The target was a bacterial NIPSNAP domain-containing protein.

Target sequence: MKKLLALALVVSFNLKSEIYEIRDYTIEEEDFEAYVYWAENHFMPYGNARIEIIDFWVSRGKEAIVEGTNPIVSPNGQPNVTWVAKYKSREERDAFFTSLDTDPEWEKVWSKHPNPDAYIHSNARFFRSID

Starting antibody Fv, with heavy (HC) and light (LC) chains each numbered sequentially: VH: QVQLQQSGADLVRPGASVKLSCTASGFSVANFAIHWVKQRPEQGLEWIGRIFKLPGSIKYAPKFQDKATLTADTSSNTAYLQLSSLTSEDTAVYYCGRVGRNGSWGQGTTLTVSS VL: DIVMTQSQKLMSTSVGDRVSITCKASQIVGTKVAWYQQKPGQSPKPLIYLASKRQTGVPDRFTGSGSGTDFTLTINNVQSDDLADYFCLQYYAEPYTFGAGTKLELK

A model of the two together, with the target as the first chain:
Amino acid sequence: MKKLLALALVVSFNLKSEIYEIRDYTIEEEDFEAYVYWAENHFMPYGNARIEIIDFWVSRGKEAIVEGTNPIVSPNGQPNVTWVAKYKSREERDAFFTSLDTDPEWEKVWSKHPNPDAYIHSNARFFRSID
Amino acid sequence: QVQLQQSGADLVRPGASVKLSCTASGFSVANFAIHWVKQRPEQGLEWIGRIFKLPGSIKYAPKFQDKATLTADTSSNTAYLQLSSLTSEDTAVYYCGRVGRNGSWGQGTTLTVSS
Amino acid sequence: DIVMTQSQKLMSTSVGDRVSITCKASQIVGTKVAWYQQKPGQSPKPLIYLASKRQTGVPDRFTGSGSGTDFTLTINNVQSDDLADYFCLQYYAEPYTFGAGTKLELK
Repeated sequence: MKKLLALALVVSFNLKSEIYEIRDYTIEEEDFEAYVYWAENHFMPYGNARIEIIDFWVSRGKEAIVEGTNPIVSPNGQPNVTWVAKYKSREERDAFFTSLDTDPEWEKVWSKHPNPDAYIHSNARFFRSID
Repeated sequence: QVQLQQSGADLVRPGASVKLSCTASGFSVANFAIHWVKQRPEQGLEWIGRIFKLPGSIKYAPKFQDKATLTADTSSNTAYLQLSSLTSEDTAVYYCGRVGRNGSWGQGTTLTVSS
Repeated sequence: DIVMTQSQKLMSTSVGDRVSITCKASQIVGTKVAWYQQKPGQSPKPLIYLASKRQTGVPDRFTGSGSGTDFTLTINNVQSDDLADYFCLQYYAEPYTFGAGTKLELK
């Protein structure tokens, strides 16, 4: 019993290196439609060829309902863009973002971006599957 | 509170290189475009370039393409401007900052290039 | 490169006046214009973004207007603390470019 539990924990830990990253943005309202066009037509084709993007969601202007005792609500508004990617490891995720620094194909994608200053708020969270 | 703290004044000789720093508090330099600007009394404000670490985009004004190198270190939350092959024309105040909503600028770094 | 022209280099005013500082872009830049205030020995202070939106903490006597190529920063009820240089910036297209500045001084 005790030896089997210890072995199961070691095996389970060593086999679960996959992670999910949820990225939330608050994109400036005046740039939002141009940003969504860029994401759909330029970012997503580039990203889907290189990493496993689970989905890319957009929300037009409705704030989240925040409930609870003394909820904290950002004065910058709620995120209007959310996308999720799955990586084999944190190292693979970091390698992908580092690769963008020198990739001519990424330079082409970014050259069509509507406004690098459109990001009012940015958030990233990392998760593992409970399975 | 969003703040940008820049490195102190520097005096350097022609031909040297220098690396100016810009440390952020209240936000991560990796998640926003960080812009660099040069100011001289007769030339006004000149945009050098910007770095957006995540998702990884660097752009330079053509005038600075062979002069400036922009980098950022996420672990220290610091952006850097490296200037190479310094001449008297590089004597200026250099600012780092964010543009647009929540824009903010550092206090500036005075660089003096003198024989 | 897009040229941002501030046609008035120096403006003289009195406390309580209303002043308008203009900036003209050589190409259409939409609303991607910012305004900065700079006092001697200080860094530029952001005032306006997206041509007309005030940054947090900027008094409502500062207003920005315009779109396309013609932009104006208006200061109502000028205070002695408003004496500074004022610069426009276009951030529509890289390279970003600044106007040469307008100095506001007392008569």

All structures and binding outcomes here were predicted computationally, and none was measured.

Trial 1, HC K53F in CDR-H2, was likely a setback for predicted binding. The lysine had formed a salt bridge with target D101, whereas the phenylalanine found no lasting partner. A neutral ring probably had little to offer that carboxylate. The starting design remained the incumbent.

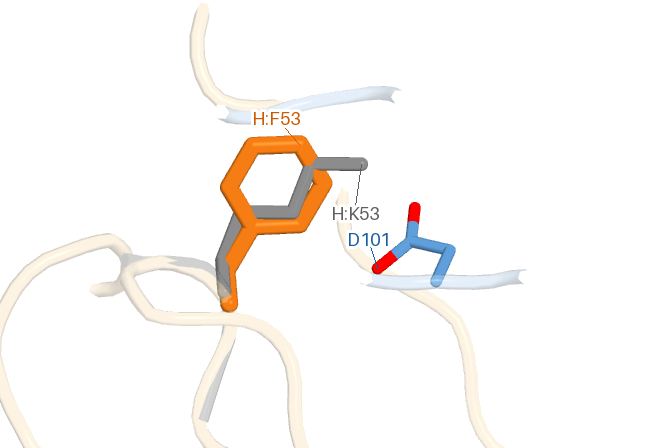
HC K53F near target D101, with the old side chain in gray, the new one in orange and target residues in blue. Here and below, any dashes link polar atoms that lie close in one sampled model; the description keeps to bonds found in a majority of the models.

Trial 2 combined HC F32W, R50K and P55L with LC K32R. The modeling suggested that these changes greatly loosened binding, and they were dropped. In the incumbent, HC F32 lay against target Y119, I120 and H121, HC R50 grazed W110 and P116, HC P55 rested on W106 and W110, and LC K32 paired with target D31. The variant could not be placed reliably on the target, and no single change could be blamed.

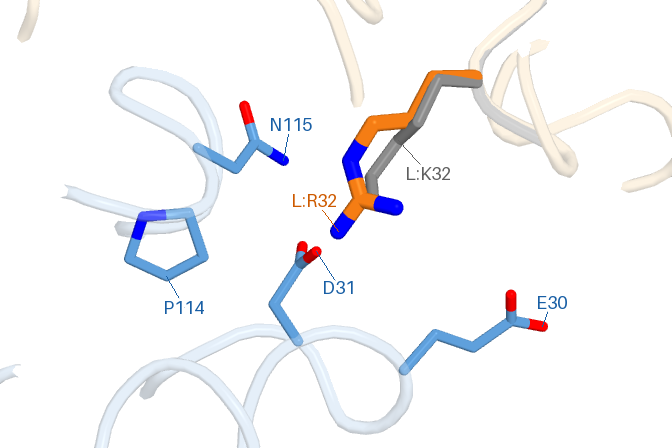
LC K32R, with the variant laid onto the earlier design's pose, near target E30, D31, P114 and N115.

In trial 3, with HC P55L alone, the binder appeared in the model to bind more tightly, and became the incumbent. Like proline, leucine made a backbone hydrogen bond to target W106 and lay against the helical residues W106 and W110. Its longer side chain may have fitted these tryptophans better. The contacts did not explain the gain, however: HC F52 lost touch with target P116, and HC G56 lost its backbone hydrogen bond to W106.

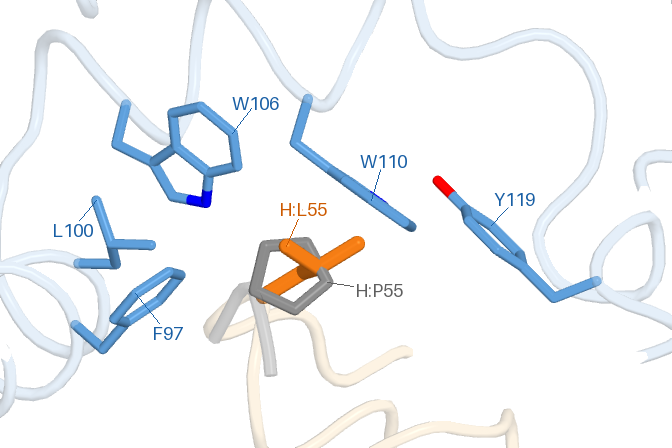
HC P55L among target F97, L100, W106, W110 and Y119.

Trial 4 made HC N31D in CDR-H1, which, per the model, probably enhanced recognition of the target. The asparagine's hydrogen bond to R23, on a target strand, became a salt bridge, and contact with S122 persisted. Aspartate has nearly the same shape as asparagine, so the gain plausibly came from adding a complementary charge without disturbing the fit. The change was carried forward.

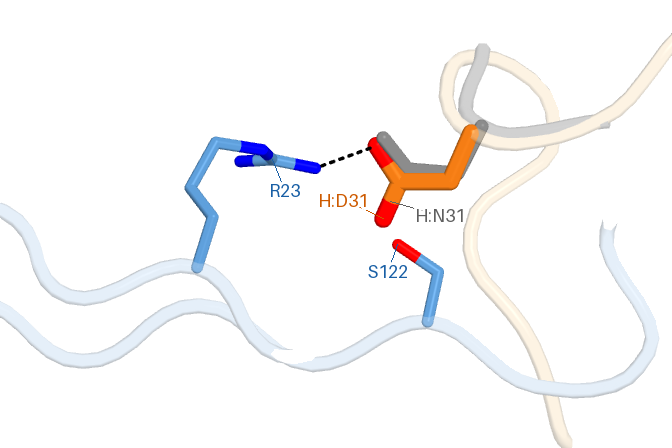
HC N31D beside target R23 and S122.

Trial 5 introduced LC A93S in CDR-L3, and the result was no real shift in predicted binding. Neither alanine nor serine engaged the target consistently, so the added hydroxyl apparently had nothing there to bond with. The incumbent stood.

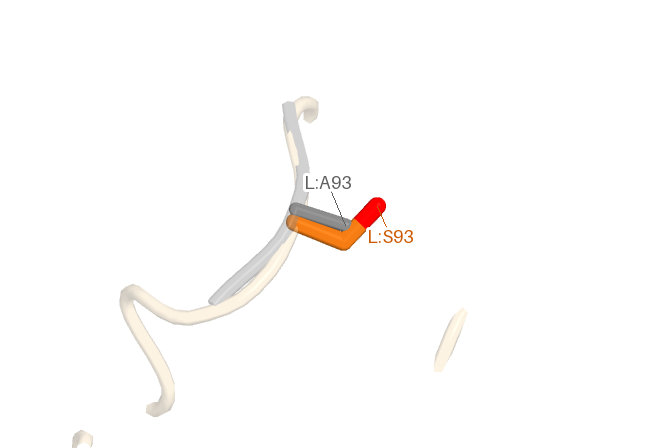
LC A93S, with no target residue close enough to be drawn.

Trial 6, HC F32L in CDR-H1, was likely a step back in modeled binding and was not kept. The phenylalanine had spanned target Y119, I120, H121 and S122, while leucine reached only Y119 and H121. Neighboring HC D31 also lost contact with S122, and a new hydrogen bond from HC N102 to the backbone of target P75 did not compensate. This stretch seemed to need the breadth of a flat ring.

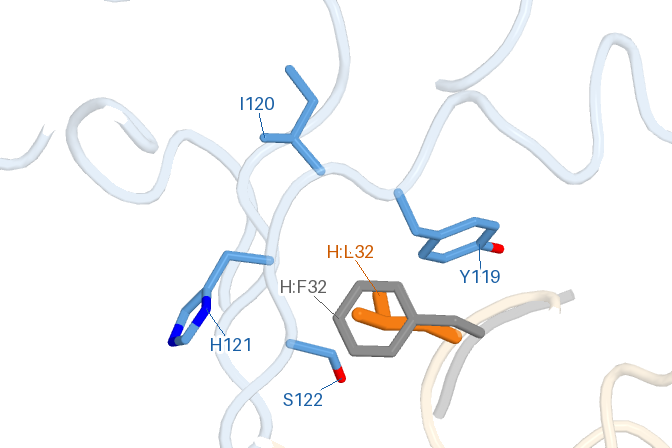
HC F32L against target Y119, I120, H121 and S122.

Trial 7 was HC A33Y, also in CDR-H1. The prediction suggested much looser binding than the incumbent's, and the change was discarded. Alanine's methyl group had sat against P116 in a target loop, but with tyrosine no dependable arrangement of the complex emerged. There was probably no room for a large ring so close to the loop.

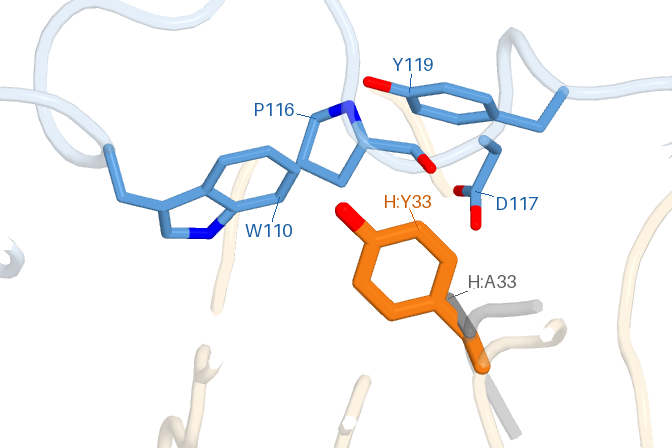
HC A33Y near target W110, P116, D117 and Y119.

In trial 8, with HC R50I in CDR-H2, the binder was predicted to hold the target far less tightly, so the incumbent stayed. The arginine had only brushed target W110 and P116, and isoleucine made fuller contact with P116. HC K59 gained a salt bridge with target E107 and HC N102 a hydrogen bond to the I120 backbone, but LC Y96 lost its hydrogen bond to D117. The arginine may have helped organize the binder around D117, a role that its own faint contacts would not reveal.

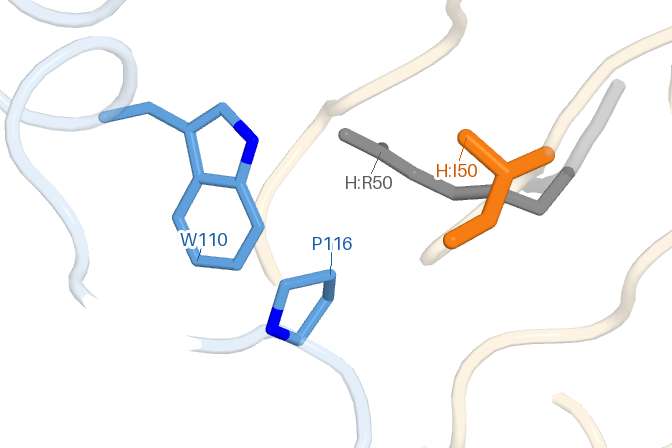
HC R50I near target W110 and P116.

Trial 9 combined HC R50W, R98F and R101V with LC Y49R. Per the model, the set probably impaired recognition, and it was not kept. HC W50 settled against target P116, and LC R49, in the framework, turned a glancing contact with E28 into a salt bridge. In CDR-H3, however, F98 lost the arginine's hydrogen bond to the target I120 backbone, while V101 gave up a hydrogen bond to the P75 backbone and only skimmed I120. HC F32 also left I120, and HC N102 lost its hydrogen bond to N76. A weaker grip around I120 may have outweighed the gains, though the changes were not tested separately.

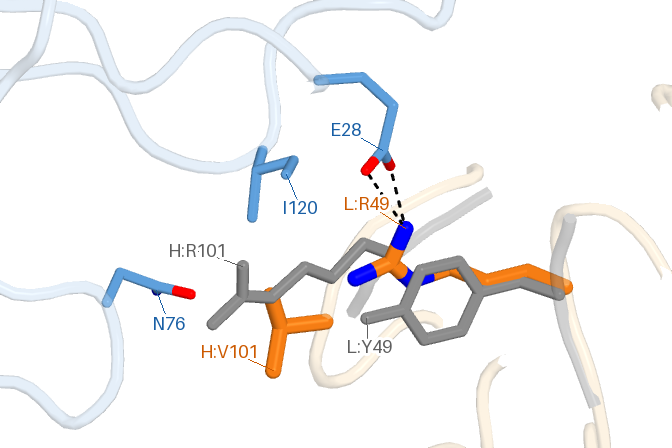
HC R101V and LC Y49R, with the old binder laid onto the new pose, near target E28, N76 and I120.

Trial 10 introduced HC F52L in CDR-H2, and what followed was a steep decline in predicted binding. Leucine touched target W110 and Y119 just as phenylalanine had, so the contacts did not account for the drop. An aromatic ring may have filled the space between those target rings better than a smaller, branched side chain. F52 was retained.

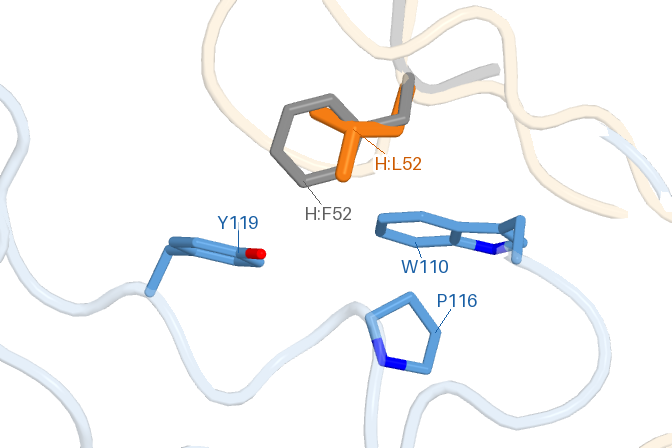
HC F52L near target W110, P116 and Y119.

Trial 11, HC G56R in CDR-H2, was likely a setback for computed affinity and was dropped. Glycine had been at the fringe of target L100, D101 and W106. Arginine lay against F97, L100 and D101, hydrogen-bonded to the F97 backbone and formed a salt bridge with D101. Its neighbors paid for this: HC K53 lost its own bridge to D101, HC F52 traded W110 for P116, and HC L54 moved from F97 to Y25 and Y119. The arginine seemed to have displaced better interactions than it supplied.

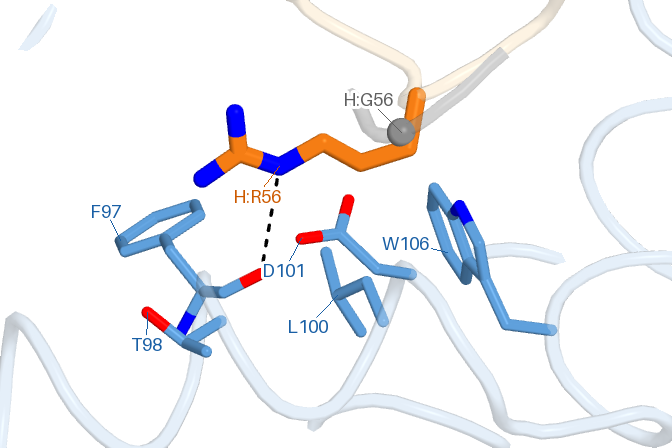
HC G56R among target F97, T98, L100, D101 and W106.

Trial 12 was HC H35V in CDR-H1. The modeling suggested that it loosened binding sharply, and the incumbent was unchanged. Histidine had nestled against target D117 and hydrogen-bonded to it, whereas the valine variant gave no trustworthy placement. A short, nonpolar side chain cannot make that bond and probably left the carboxylate poorly satisfied.

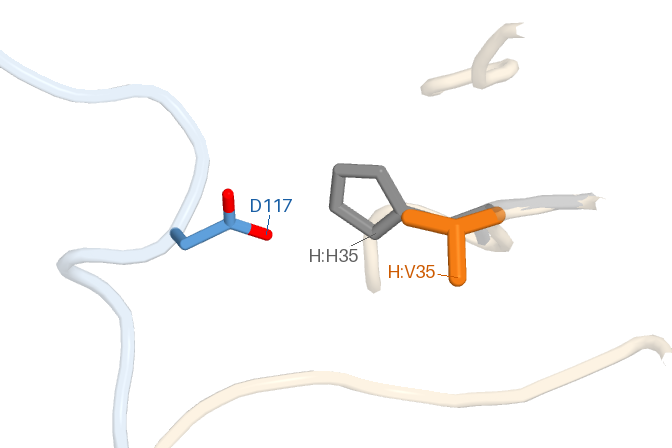
HC H35V near target D117.

In trial 13, with HC L55F and S57V plus LC Y92N and A93S, the binder appeared in the model to bind more tightly, and became the incumbent. HC F55 kept the backbone hydrogen bond to target W106 and the contacts with both tryptophans, and also reached Y119. HC V57 gave up serine's hydrogen bond to W110 but stayed against it. HC F52 regained P116 and HC L54 added R23, while HC K53 lost its bridge to D101. The LC positions had no stable target contact before or after, and A93S alone had been neutral. Better nonpolar coverage of the aromatic patch was a plausible cause, but no single change could be credited.

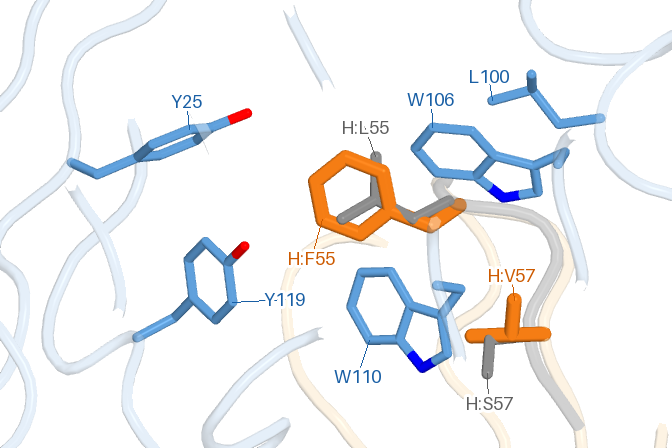
HC L55F and S57V near target Y25, L100, W106, W110 and Y119.

Trial 14 combined HC D31E and F55V with LC L50A and Y96V. Per the model, these probably impaired recognition, and none was kept. HC E31 preserved the salt bridge with target R23 and hydrogen-bonded to S122. HC V55 still met both tryptophans but fell short of Y119. In CDR-L2, A50 only grazed target E30, where leucine had covered E28 and E30, and in CDR-L3, V96 lost tyrosine's hydrogen bond to D117. HC F52 slipped off P116 and HC V99 off D117, although LC K53 gained a salt bridge with E28. The smaller side chains may together have thinned the interface.

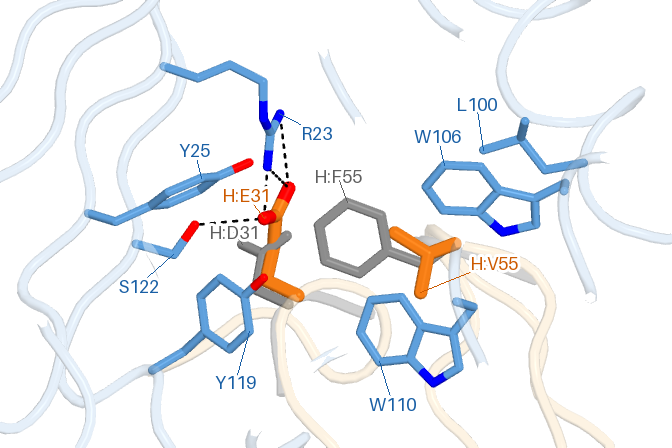
HC F55V and D31E near target R23, Y25, L100, W106, W110, Y119 and S122.

Trial 15 introduced LC E94L in CDR-L3, and the result was a decline in predicted binding, so the incumbent stood. Glutamate had lightly touched target P116, and leucine made no persistent contact. HC R50 moved against P116, while HC H35 no longer fitted closely against D117. The effect was probably indirect, through the residues that held this target loop.

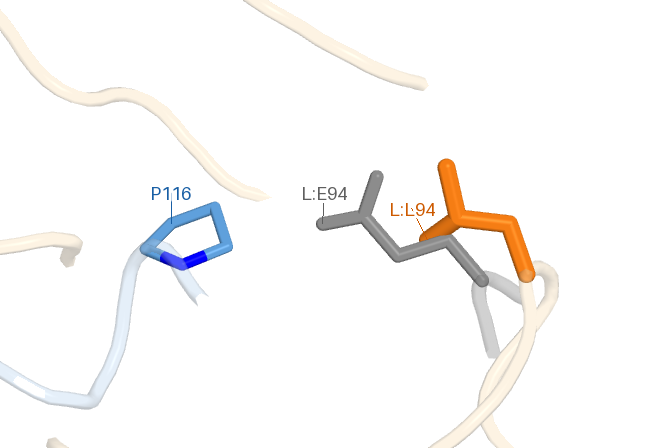
LC E94L near target P116.

The best design overall came from trial 13 and differed from the start by HC N31D, P55F and S57V and LC Y92N and A93S. It was predicted to bind far better than the starting design, with a confidently modeled interface.

Final sequence: VH: QVQLQQSGADLVRPGASVKLSCTASGFSVADFAIHWVKQRPEQGLEWIGRIFKLFGVIKYAPKFQDKATLTADTSSNTAYLQLSSLTSEDTAVYYCGRVGRNGSWGQGTTLTVSS VL: DIVMTQSQKLMSTSVGDRVSITCKASQIVGTKVAWYQQKPGQSPKPLIYLASKRQTGVPDRFTGSGSGTDFTLTINNVQSDDLADYFCLQYNSEPYTFGAGTKLELK

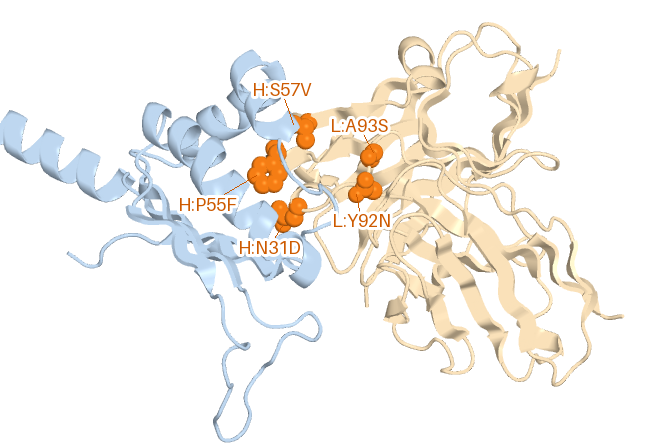
The whole final complex, with the target in pale blue, the binder in pale orange and side chains that differ from the start as orange spheres.

The predictions favored a binder that covered the target's W106, W110 and Y119 with nonpolar CDR-H2 side chains: an aromatic ring at HC 52 and a large hydrophobic residue at HC 55, accompanied in the best design by valine at HC 57. They also favored an acidic residue at HC 31 facing target R23, and phenylalanine at HC 32 along Y119 to S122. The target's P116 and D117 were best served by a small residue at HC 33 and hydrogen bonds from HC H35 and LC Y96, with HC R50 and LC E94 left in place. HC R101 against I120, HC N102 at N76, and LC T31, K32 and L50 at the acidic E28, E30 and D31 completed the interface, though none was varied alone.

The predictions argued against bulk at HC 33, arginine at HC 56, phenylalanine at HC 53, leucine in place of the rings at HC 32 and 52, and removing polar partners of target D117. New contacts did not improve predicted binding when they came at the expense of this core.